The target is an archaeal TfoX N-terminal domain-containing protein.

Target sequence: MEWKKALAELVELLAQRMKKVDCQFREMFGYPAYFINGNMFTGVHAEDIFLRLSTSDIQKIMKTHSQVTPFEPMPGRAMSGYVVIPKTVHMNDKAFAEWLGRSIEYVSSLPPKQKKR

Starting antibody Fv, numbered sequentially along each chain: VH: DVQLQESGPSLVKPSQTLSLTCSVTGDSIKNKVWSWIRKFPGNRLEYMGFVYFDGSTYYNPSLKSRISITRDTSKNQYYLDLNSVTTEDTATYYCANGSQEYWGQGTLVTVSA VL: DIVLTQSPATLSVTPGNSVSLSCRASQSVDNYLHWYQQKSHESPRLLIKYISERESGIPSRFSGSGSGTDFTLSINSVETEDFGMYFCQQDVQSPDTFGGGTKLEIK

Computed backbone of the complex, before any changes:
């Protein structure tokens, strides 16, 4: 497994979007990640923005945006409920805001997770 | 079922501020994108702007500093203020969600002395 | 601003015949191209999103195609309820813009 530094422009993009969102930031293995009630929903992993969505919204985003792929932080091992958001989506501020909003709403509906130290 | 409804005056005098309300039912406006669009006489549509899920806004440069879009999530409403109107602002005003799947019925605003 | 040019401005058709409406963008809009119908005294109605994705409840006689800068809305076997205005819209970059519209009318 090869570690890669998180792409600075994506880190800044997400930080700006999360500024007014009631969420918690953590660095996960050197990568920024955002949580609502202990549930991760977005972050930057190397050169990718990842996003957690409901099953139905994953089907919708993959149908609408062909470059959306499953999130595989470990090669060959997809992380259930997560997708990679391509440049054609996150460079479109309105489109990205819509998908971010759906993710926030979905994850806010999930049971809280307790932190373990 | 998401429903949007515009409300506000149908007649505004030149130089005044046009103020409209969009009331949304069937969904929360929090964490979503909401838009204002207008249709001029002669069937020309103009996208006016939108409010982001975090309350920040984007405005069409053609409207520059005249436009303000705000929201009140506790009332599930968002608003349009258009300052210093002229007769050229006479149009039917629509509120719509960000993907424009849902539109209000539209409200005709006439700007006349 | 990205200019969307729709042609023809008016299209006269006998019910039962098929038509194609054109939308040309002044620069690439990727797949961020959408089509709306607006009948007299009604709000716009989303027909097709992202070039070819039919919105829920839209009859299968409506279809969209194209890429880059050239897009087409096709209506197979026009019905009497289809008459009205048709607009294309891009939202690849701000500001969003609409085409000037095509009026579909009975011949």
């Amino acid at each position: 497994m090869e570690w890669k530094k998180a792409l600075a422009e994506l880190v800044e993009l997400l930080a700006q979007r999360m500024k007014k969102v009631d969420c918690q930031f953590r660095e996960m293995f050197g990568y920024p990640a955002y949580f609502i009630n202990g549930n991760m929903f977005t972050g930057v992993h190397a050169e990718d923005i990842f996003l957690r969505l409901s099953t139905s919204d994953i089907q919708k985003i993959m149908k609408t945006h062909s470059q959306v792929t499953p999130f595989e932080p470990m090669p060959g091992r997809a992380m259930s409920g997560y997708v990679v958001i391509p440049k054609t989506v996150h460079m479109n501020d309105k489109a990205f805001a819509e998908w971010l909003g759906r993710s926030i709403e979905y994850v806010s509906s999930l049971p809280p997770k307790q932190k373990k130290r | 079922d998401v429903q949007l409804q515009e409300s506000g005056p149908s007649l505004v005098k030149p130089s005044q501020t046009l103020s409209l309300t969009c009331s949304v039912t069937g969904d929360s406006i929090k964490n979503k994108v909401w838009s204002w669009i207008r249709k001029f006489p002669g069937n020309r549509l103009e996208y006016m702007g939108f409010v982001y899920f975090d309350g920040s806004t984007y405005y069409n440069p053609s409207l520059k500093s005249r436009i303000s879009i705000t929201r009140d999530t506790s009332k599930n409403q968002y608003y349009l203020d258009l300052n210093s109107v002229t007769t050229e602002d006479t149009a039917t005003y629509y509120c719509a969600n960000g993907s424009q799947e849902y539109w209000g019925q539209g409200t005709l605003v006439t700007v006349s002395a | 601003d990205i200019v969307l040019t729709q042609s023809p401005a008016t299209l006269s058709v006998t019910p039962g015949n098929s038509v194609s409406l054109s939308c040309r963008a002044s620069q690439s809009v990727d797949n961020y191209l959408h089509w709306y119908q607006q009948k007299s005294h009604e709000s716009p109605r989303l027909l097709i999103k992202y070039i070819s994705e039919r919105e829920s409840g839209i009859p299968s006689r409506f279809s969209g195609s194209g890429s880059g800068t050239d897009f087409t809305l096709s209506i197979n076997s026009v019905e009497t309820e289809d008459f009205g205005m048709y607009f294309c819209q891009q939202d690849v970059q701000s500001p969003d813009t609409f085409g000037g519209g095509t009026k579909l009318e009975i011949k």

All structures and binding effects here are computed, not measured.

## Mutant 1: heavy V33I

Upon heavy V33I, the complex is predicted to form far less readily than with the starting design, the first reference. The CDR-H1 valine rests against K94, A97 and E98 on a target helix. With isoleucine, the antibody cannot be placed reliably, and the contacts do not explain why one added carbon costs so much.

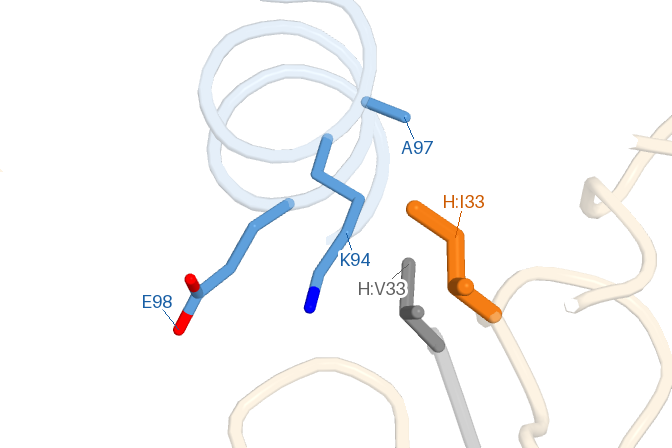
Heavy V33I beside target K94, A97 and E98, with the old side chain gray, the new one orange and the target's residues blue. Only one of the repeated predictions is pictured each time, with dashes for its possible hydrogen bonds; a bond that most other predictions lack is treated as absent in the text.

## Mutant 2: heavy F50E + heavy Y52N + light N31L

Heavy F50E + heavy Y52N + light N31L behaves as a severely compromised binder in the prediction. In the reference's CDR-H2, heavy F50 lies against target K94 and heavy Y52 covers target R17, D93 and A97. In CDR-L1, light N31 hydrogen-bonds to the backbone of target T64. The mutant gives up both rings and the amide, and its position is uncertain. No single substitution can be blamed.

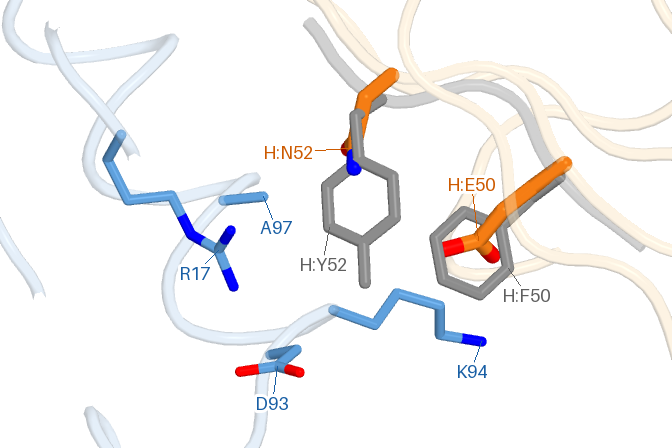
Heavy Y52N + F50E laid onto the reference pose, with target R17, D93, K94 and A97.

## Mutant 3: light D30W

The predicted change in binding for light D30W is a large decrease. This CDR-L1 aspartate only grazes target T88, and the tryptophan mutant finds no dependable placement. A bulky ring may crowd the edge of the interface or disturb the loop.

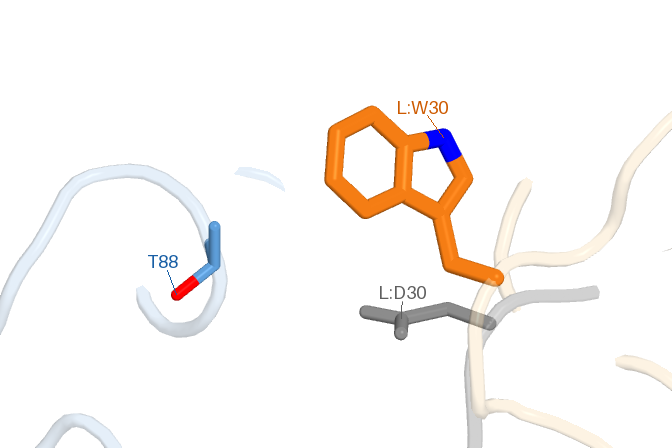
Light D30W near target T88.

## Mutant 4: heavy K30R

When heavy K30R is applied, contact with the target should weaken. Neither side chain at this CDR-H1 position engages the target steadily. Elsewhere, light Y32 gains packing on target T88 while heavy F53 leaves target R17, so any effect is probably indirect.

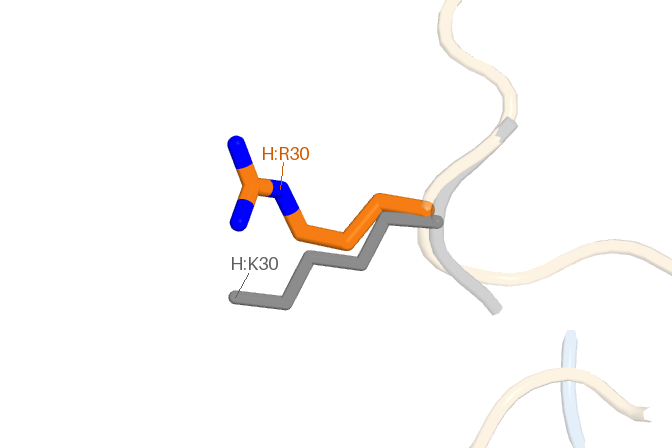
Heavy K30R, with no target residue close enough to draw.

## Mutant 5: light Y32D

With light Y32D, the modelled complex forms much less readily. The CDR-L1 tyrosine sits against target H65, N92 and A95 and hydrogen-bonds to the backbone of target T88. The mutant has no trustworthy binding geometry. Aspartate is short and charged, and probably supplies neither the ring's surface nor its reach.

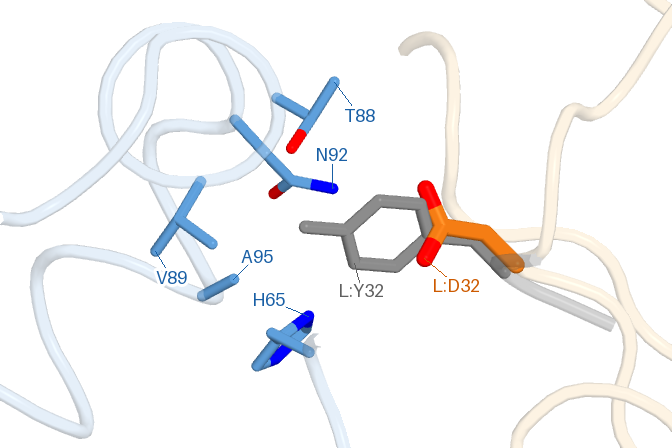
Light Y32D laid onto the reference pose, with target H65, T88, V89, N92 and A95.

## Mutant 6: heavy V33Y + heavy D54Y + light Y50Q

Heavy V33Y + heavy D54Y + light Y50Q is predicted to be a far poorer binder. Tyrosines replace the valine against target K94, A97 and E98 and a CDR-H2 aspartate that brushes target R17 and K20. CDR-L2 loses the ring lying on target T64 and H65. No clear docking emerges, and crowding and lost packing are both plausible causes.

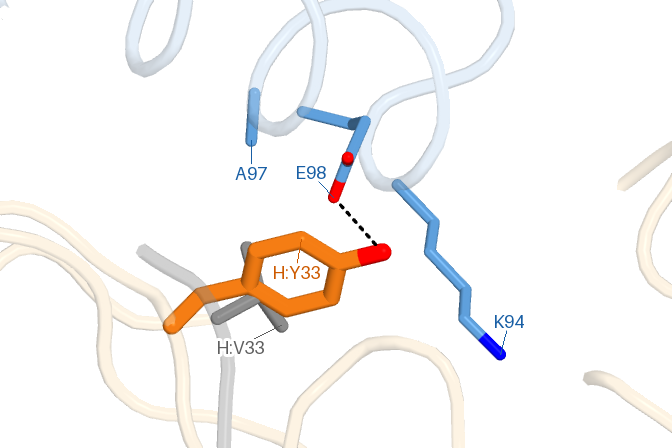
Heavy V33Y with target K94, A97 and E98.

## Mutant 7: light Y32I

For light Y32I, computed binding drops sharply. Again the tyrosine's contacts with target H65, T88, N92 and A95 give way to an unresolved arrangement. Since isoleucine fares as badly as aspartate, hydrophobicity alone seems insufficient. The site probably needs the flat ring, its hydroxyl, or both.

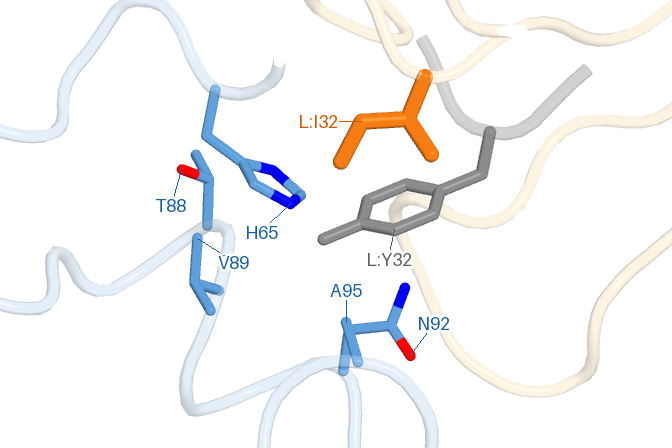
Light Y32I with target H65, T88, V89, N92 and A95.

## Mutant 8: light E53A

With light E53A in place, binding should stay about the same. The CDR-L2 glutamate hydrogen-bonds to target T64, whereas alanine just skims target K63. Heavy F53 also loses target R17. The hydrogen bond looks dispensable, perhaps because water competes for it. The reference is unchanged.

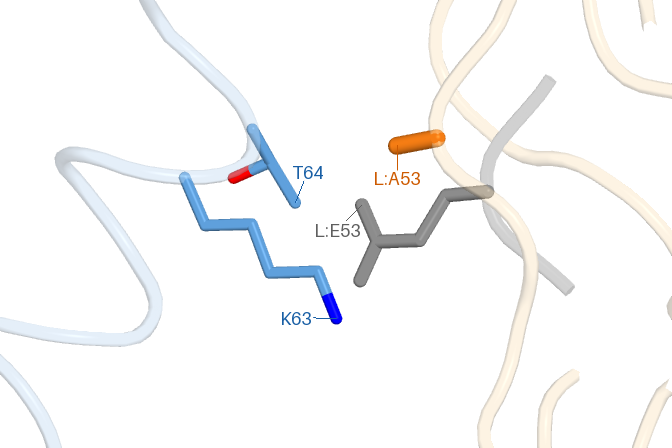
Light E53A beside target K63 and T64.

## Mutant 9: light E53V

Upon light E53V, the complex is predicted to form more readily. Valine trades the hydrogen bond for packing against target K63 and T64, although heavy F53 again leaves target R17. Its branched side chain likely covers nonpolar parts of these residues that alanine hardly reaches. This mutant becomes the reference.

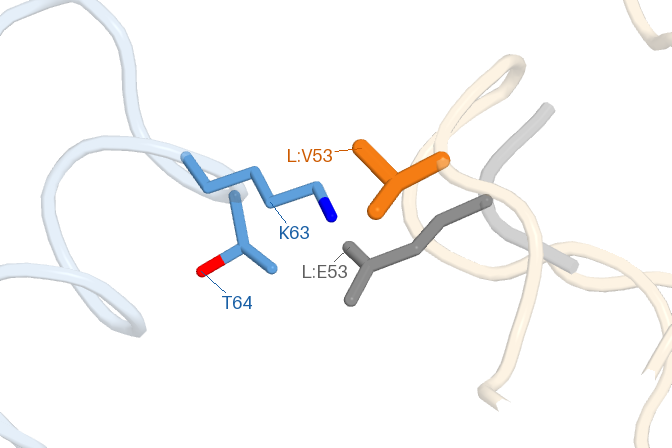
Light E53V beside target K63 and T64.

## Mutant 10: heavy N31R

Heavy N31R behaves as a badly compromised binder in the model. The CDR-H1 asparagine lies against target G101, where the lack of a side chain exposes the helix surface. With arginine, the antibody has no convincing position. A long, charged side chain may be hard to accommodate so near the helix.

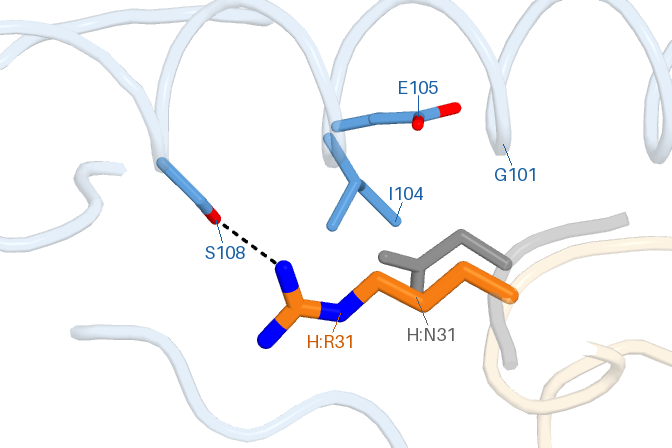
Heavy N31R with target G101, I104, E105 and S108.

## Mutant 11: heavy G98N

The expected change in binding for heavy G98N is a decrease. The CDR-H3 glycine hydrogen-bonds through its backbone to target K94. Asparagine instead bonds to the backbone of K94 and to target E98, but heavy V33 loses its packing on E98 and heavy Y52 its packing on target D93. The new polar contacts apparently do not repay the disturbance to their neighbors.

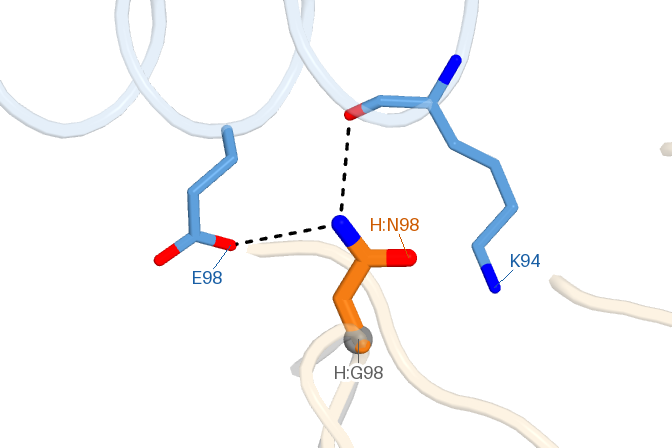
Heavy G98N with target K94 and E98.

## Mutant 12: heavy S56D

When heavy S56D is applied, contact with the target should strengthen. The CDR-H2 serine has no lasting contact, while aspartate forms a salt bridge with K20 in a target loop. Heavy N31 also gains packing on target I104. Pairing an idle position with a nearby positive charge is the likely benefit. The substitution joins light E53V in the reference.

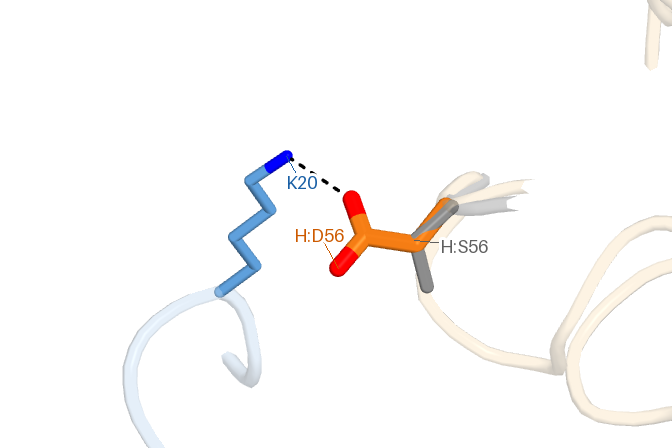
Heavy S56D with target K20.

## Mutant 13: light D96E

With light D96E, the modelled complex forms about as readily as before. The longer CDR-L3 side chain keeps the salt bridge with target K94 and adds packing against it. Charge seems to matter more here than length, and the reference keeps aspartate.

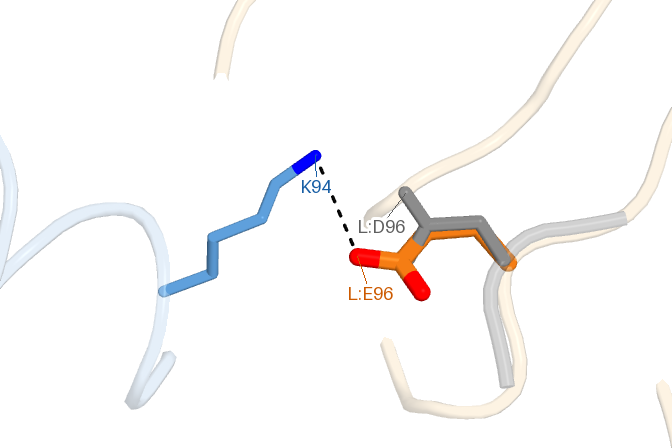
Light D96E with target K94.

## Mutant 14: heavy N31F + heavy V33I + light D91S

Heavy N31F + heavy V33I + light D91S is predicted to be an improved binder. Phenylalanine shifts the contact at heavy 31 from target G101 and I104 to I104 and E105, plausibly a good nonpolar fit for a ring. Isoleucine touches target K94 as well as A97 and E98, which valine contacts in the reference. In CDR-L3, serine keeps the backbone hydrogen bond to target N92 but gives up aspartate's salt bridge and packing with K94.

Around them, heavy Y52 gains a hydrogen bond to target D93, heavy D54 packs against target K20 and light Y32 against target H65. Heavy G98 loses its bond to K94. All three substitutions enter the reference, and none can take the credit alone. Heavy V33I by itself was very costly in the starting design, so its effect evidently depends on its surroundings.

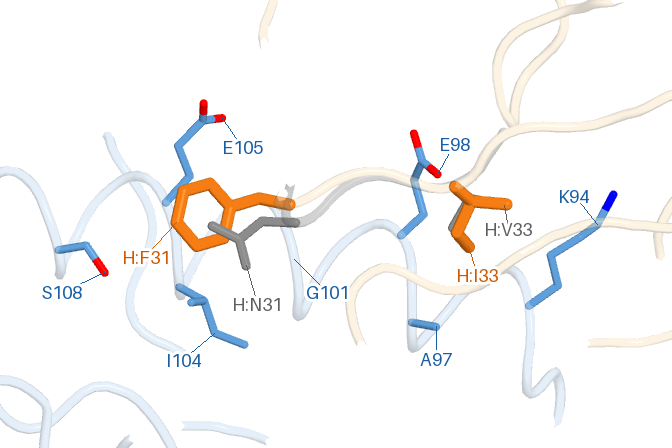
Heavy N31F + V33I with target K94, A97, E98, G101, I104, E105 and S108.

## Mutant 15: heavy I33T + F50L + F53N

For heavy I33T + F50L + F53N, the prediction is a large decrease in binding. Threonine only brushes target A97 and E98 and no longer reaches K94, while leucine retains the packing on K94. At heavy 53 in CDR-H2, a ring covering target A97, L100, G101 and I104 gives way to a hydrogen bond with the A97 backbone.

Heavy F31 picks up G101, but heavy Y52 and light N31 lose their hydrogen bonds and light Y32 leaves target H65. Reduced nonpolar coverage of the helix is a likely cause, though the substitutions cannot be separated.

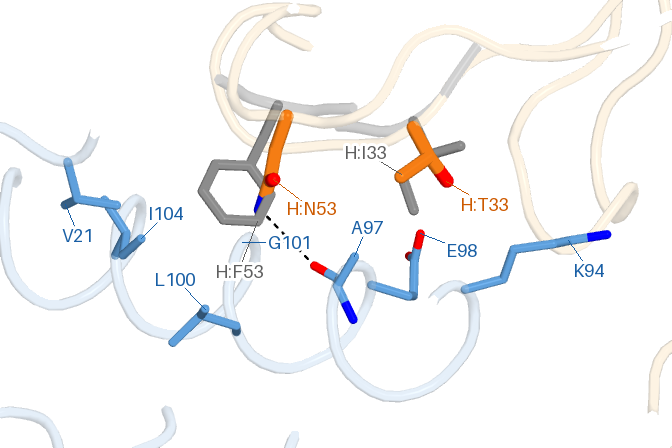
Heavy F53N + I33T with target V21, K94, A97, E98, L100, G101 and I104.

## Mutant 16: heavy I33L

Under heavy I33L, binding should remain essentially unchanged. Leucine rests on the same target K94, A97 and E98, and heavy S99 gains a backbone hydrogen bond to E98. In this background either branching pattern seems to fit. Isoleucine stays.

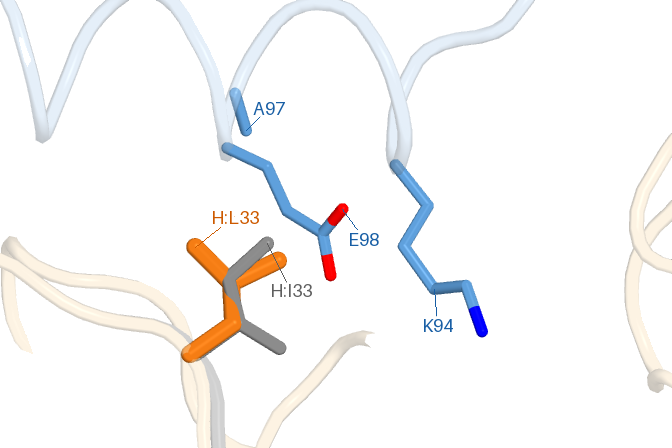
Heavy I33L with target K94, A97 and E98.

## Mutant 17: heavy T57A + heavy Q100G + light V53E

Upon heavy T57A + heavy Q100G + light V53E, the complex is expected to form about as readily as the reference. The heavy positions, in CDR-H2 and CDR-H3, make no steady contact before or after. Where valine now touches only target K63, glutamate packs on K63 and T64 and restores the T64 hydrogen bond. Heavy S99 gains a backbone bond to target E98, and light Y50 loses target H65. Valine's earlier advantage may depend on context, or the other substitutions may mask its loss. The reference stands.

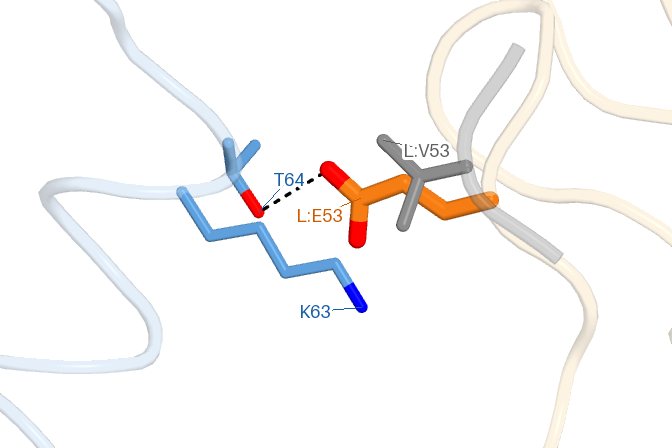
Light V53E beside target K63 and T64.

## The resulting design

The best design is mutant 14, carrying heavy N31F + V33I + S56D and light E53V + D91S. It is predicted to bind far better than the start, with a confidently modelled interface.

Final sequence: VH: DVQLQESGPSLVKPSQTLSLTCSVTGDSIKFKIWSWIRKFPGNRLEYMGFVYFDGDTYYNPSLKSRISITRDTSKNQYYLDLNSVTTEDTATYYCANGSQEYWGQGTLVTVSA VL: DIVLTQSPATLSVTPGNSVSLSCRASQSVDNYLHWYQQKSHESPRLLIKYISVRESGIPSRFSGSGSGTDFTLSINSVETEDFGMYFCQQSVQSPDTFGGGTKLEIK

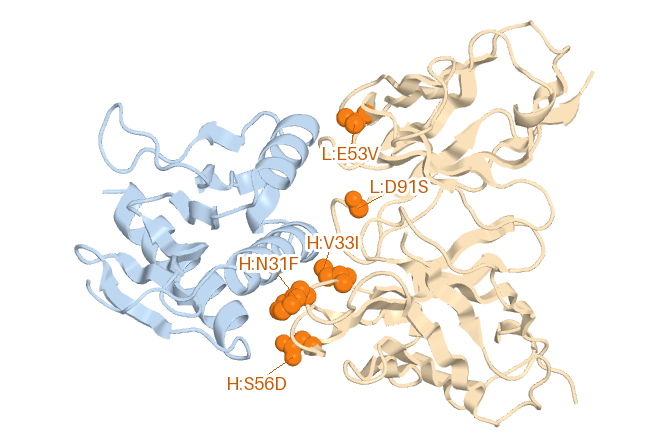
The whole final complex, target pale blue and binder pale orange, with side chains that differ from the start as orange spheres.

## What the target wants

The predictions favor nonpolar coverage of the target helix from K94 to E105. Aromatic rings at heavy 31, 50, 52 and 53 provide it, with isoleucine or leucine at heavy 33 in the final background. Much of this evidence comes from combined substitutions, so individual contributions remain uncertain.

On the light chain, the clearest preference is for Y32, against target H65, N92 and A95 and bonded to the T88 backbone. Light N31 and Y50 hold the neighboring T64 region. Valine suits light 53 beside target K63, though glutamate can be tolerated.

Acidic side chains are favored at heavy 56, which bridges target R17 and K20 in the final design, and at light 96, opposite target K94. Heavy Y47 also hydrogen-bonds to K94, and heavy K32 pairs with target E105. The light D91 salt bridge is expendable, at least alongside heavy N31F + V33I.

The predictions argue against replacing light Y32, placing tryptophan at light 30 or arginine at heavy 30 or 31, and exchanging heavy G98 for asparagine. They also disfavor trading several packing side chains for smaller polar ones, even when a new hydrogen bond appears.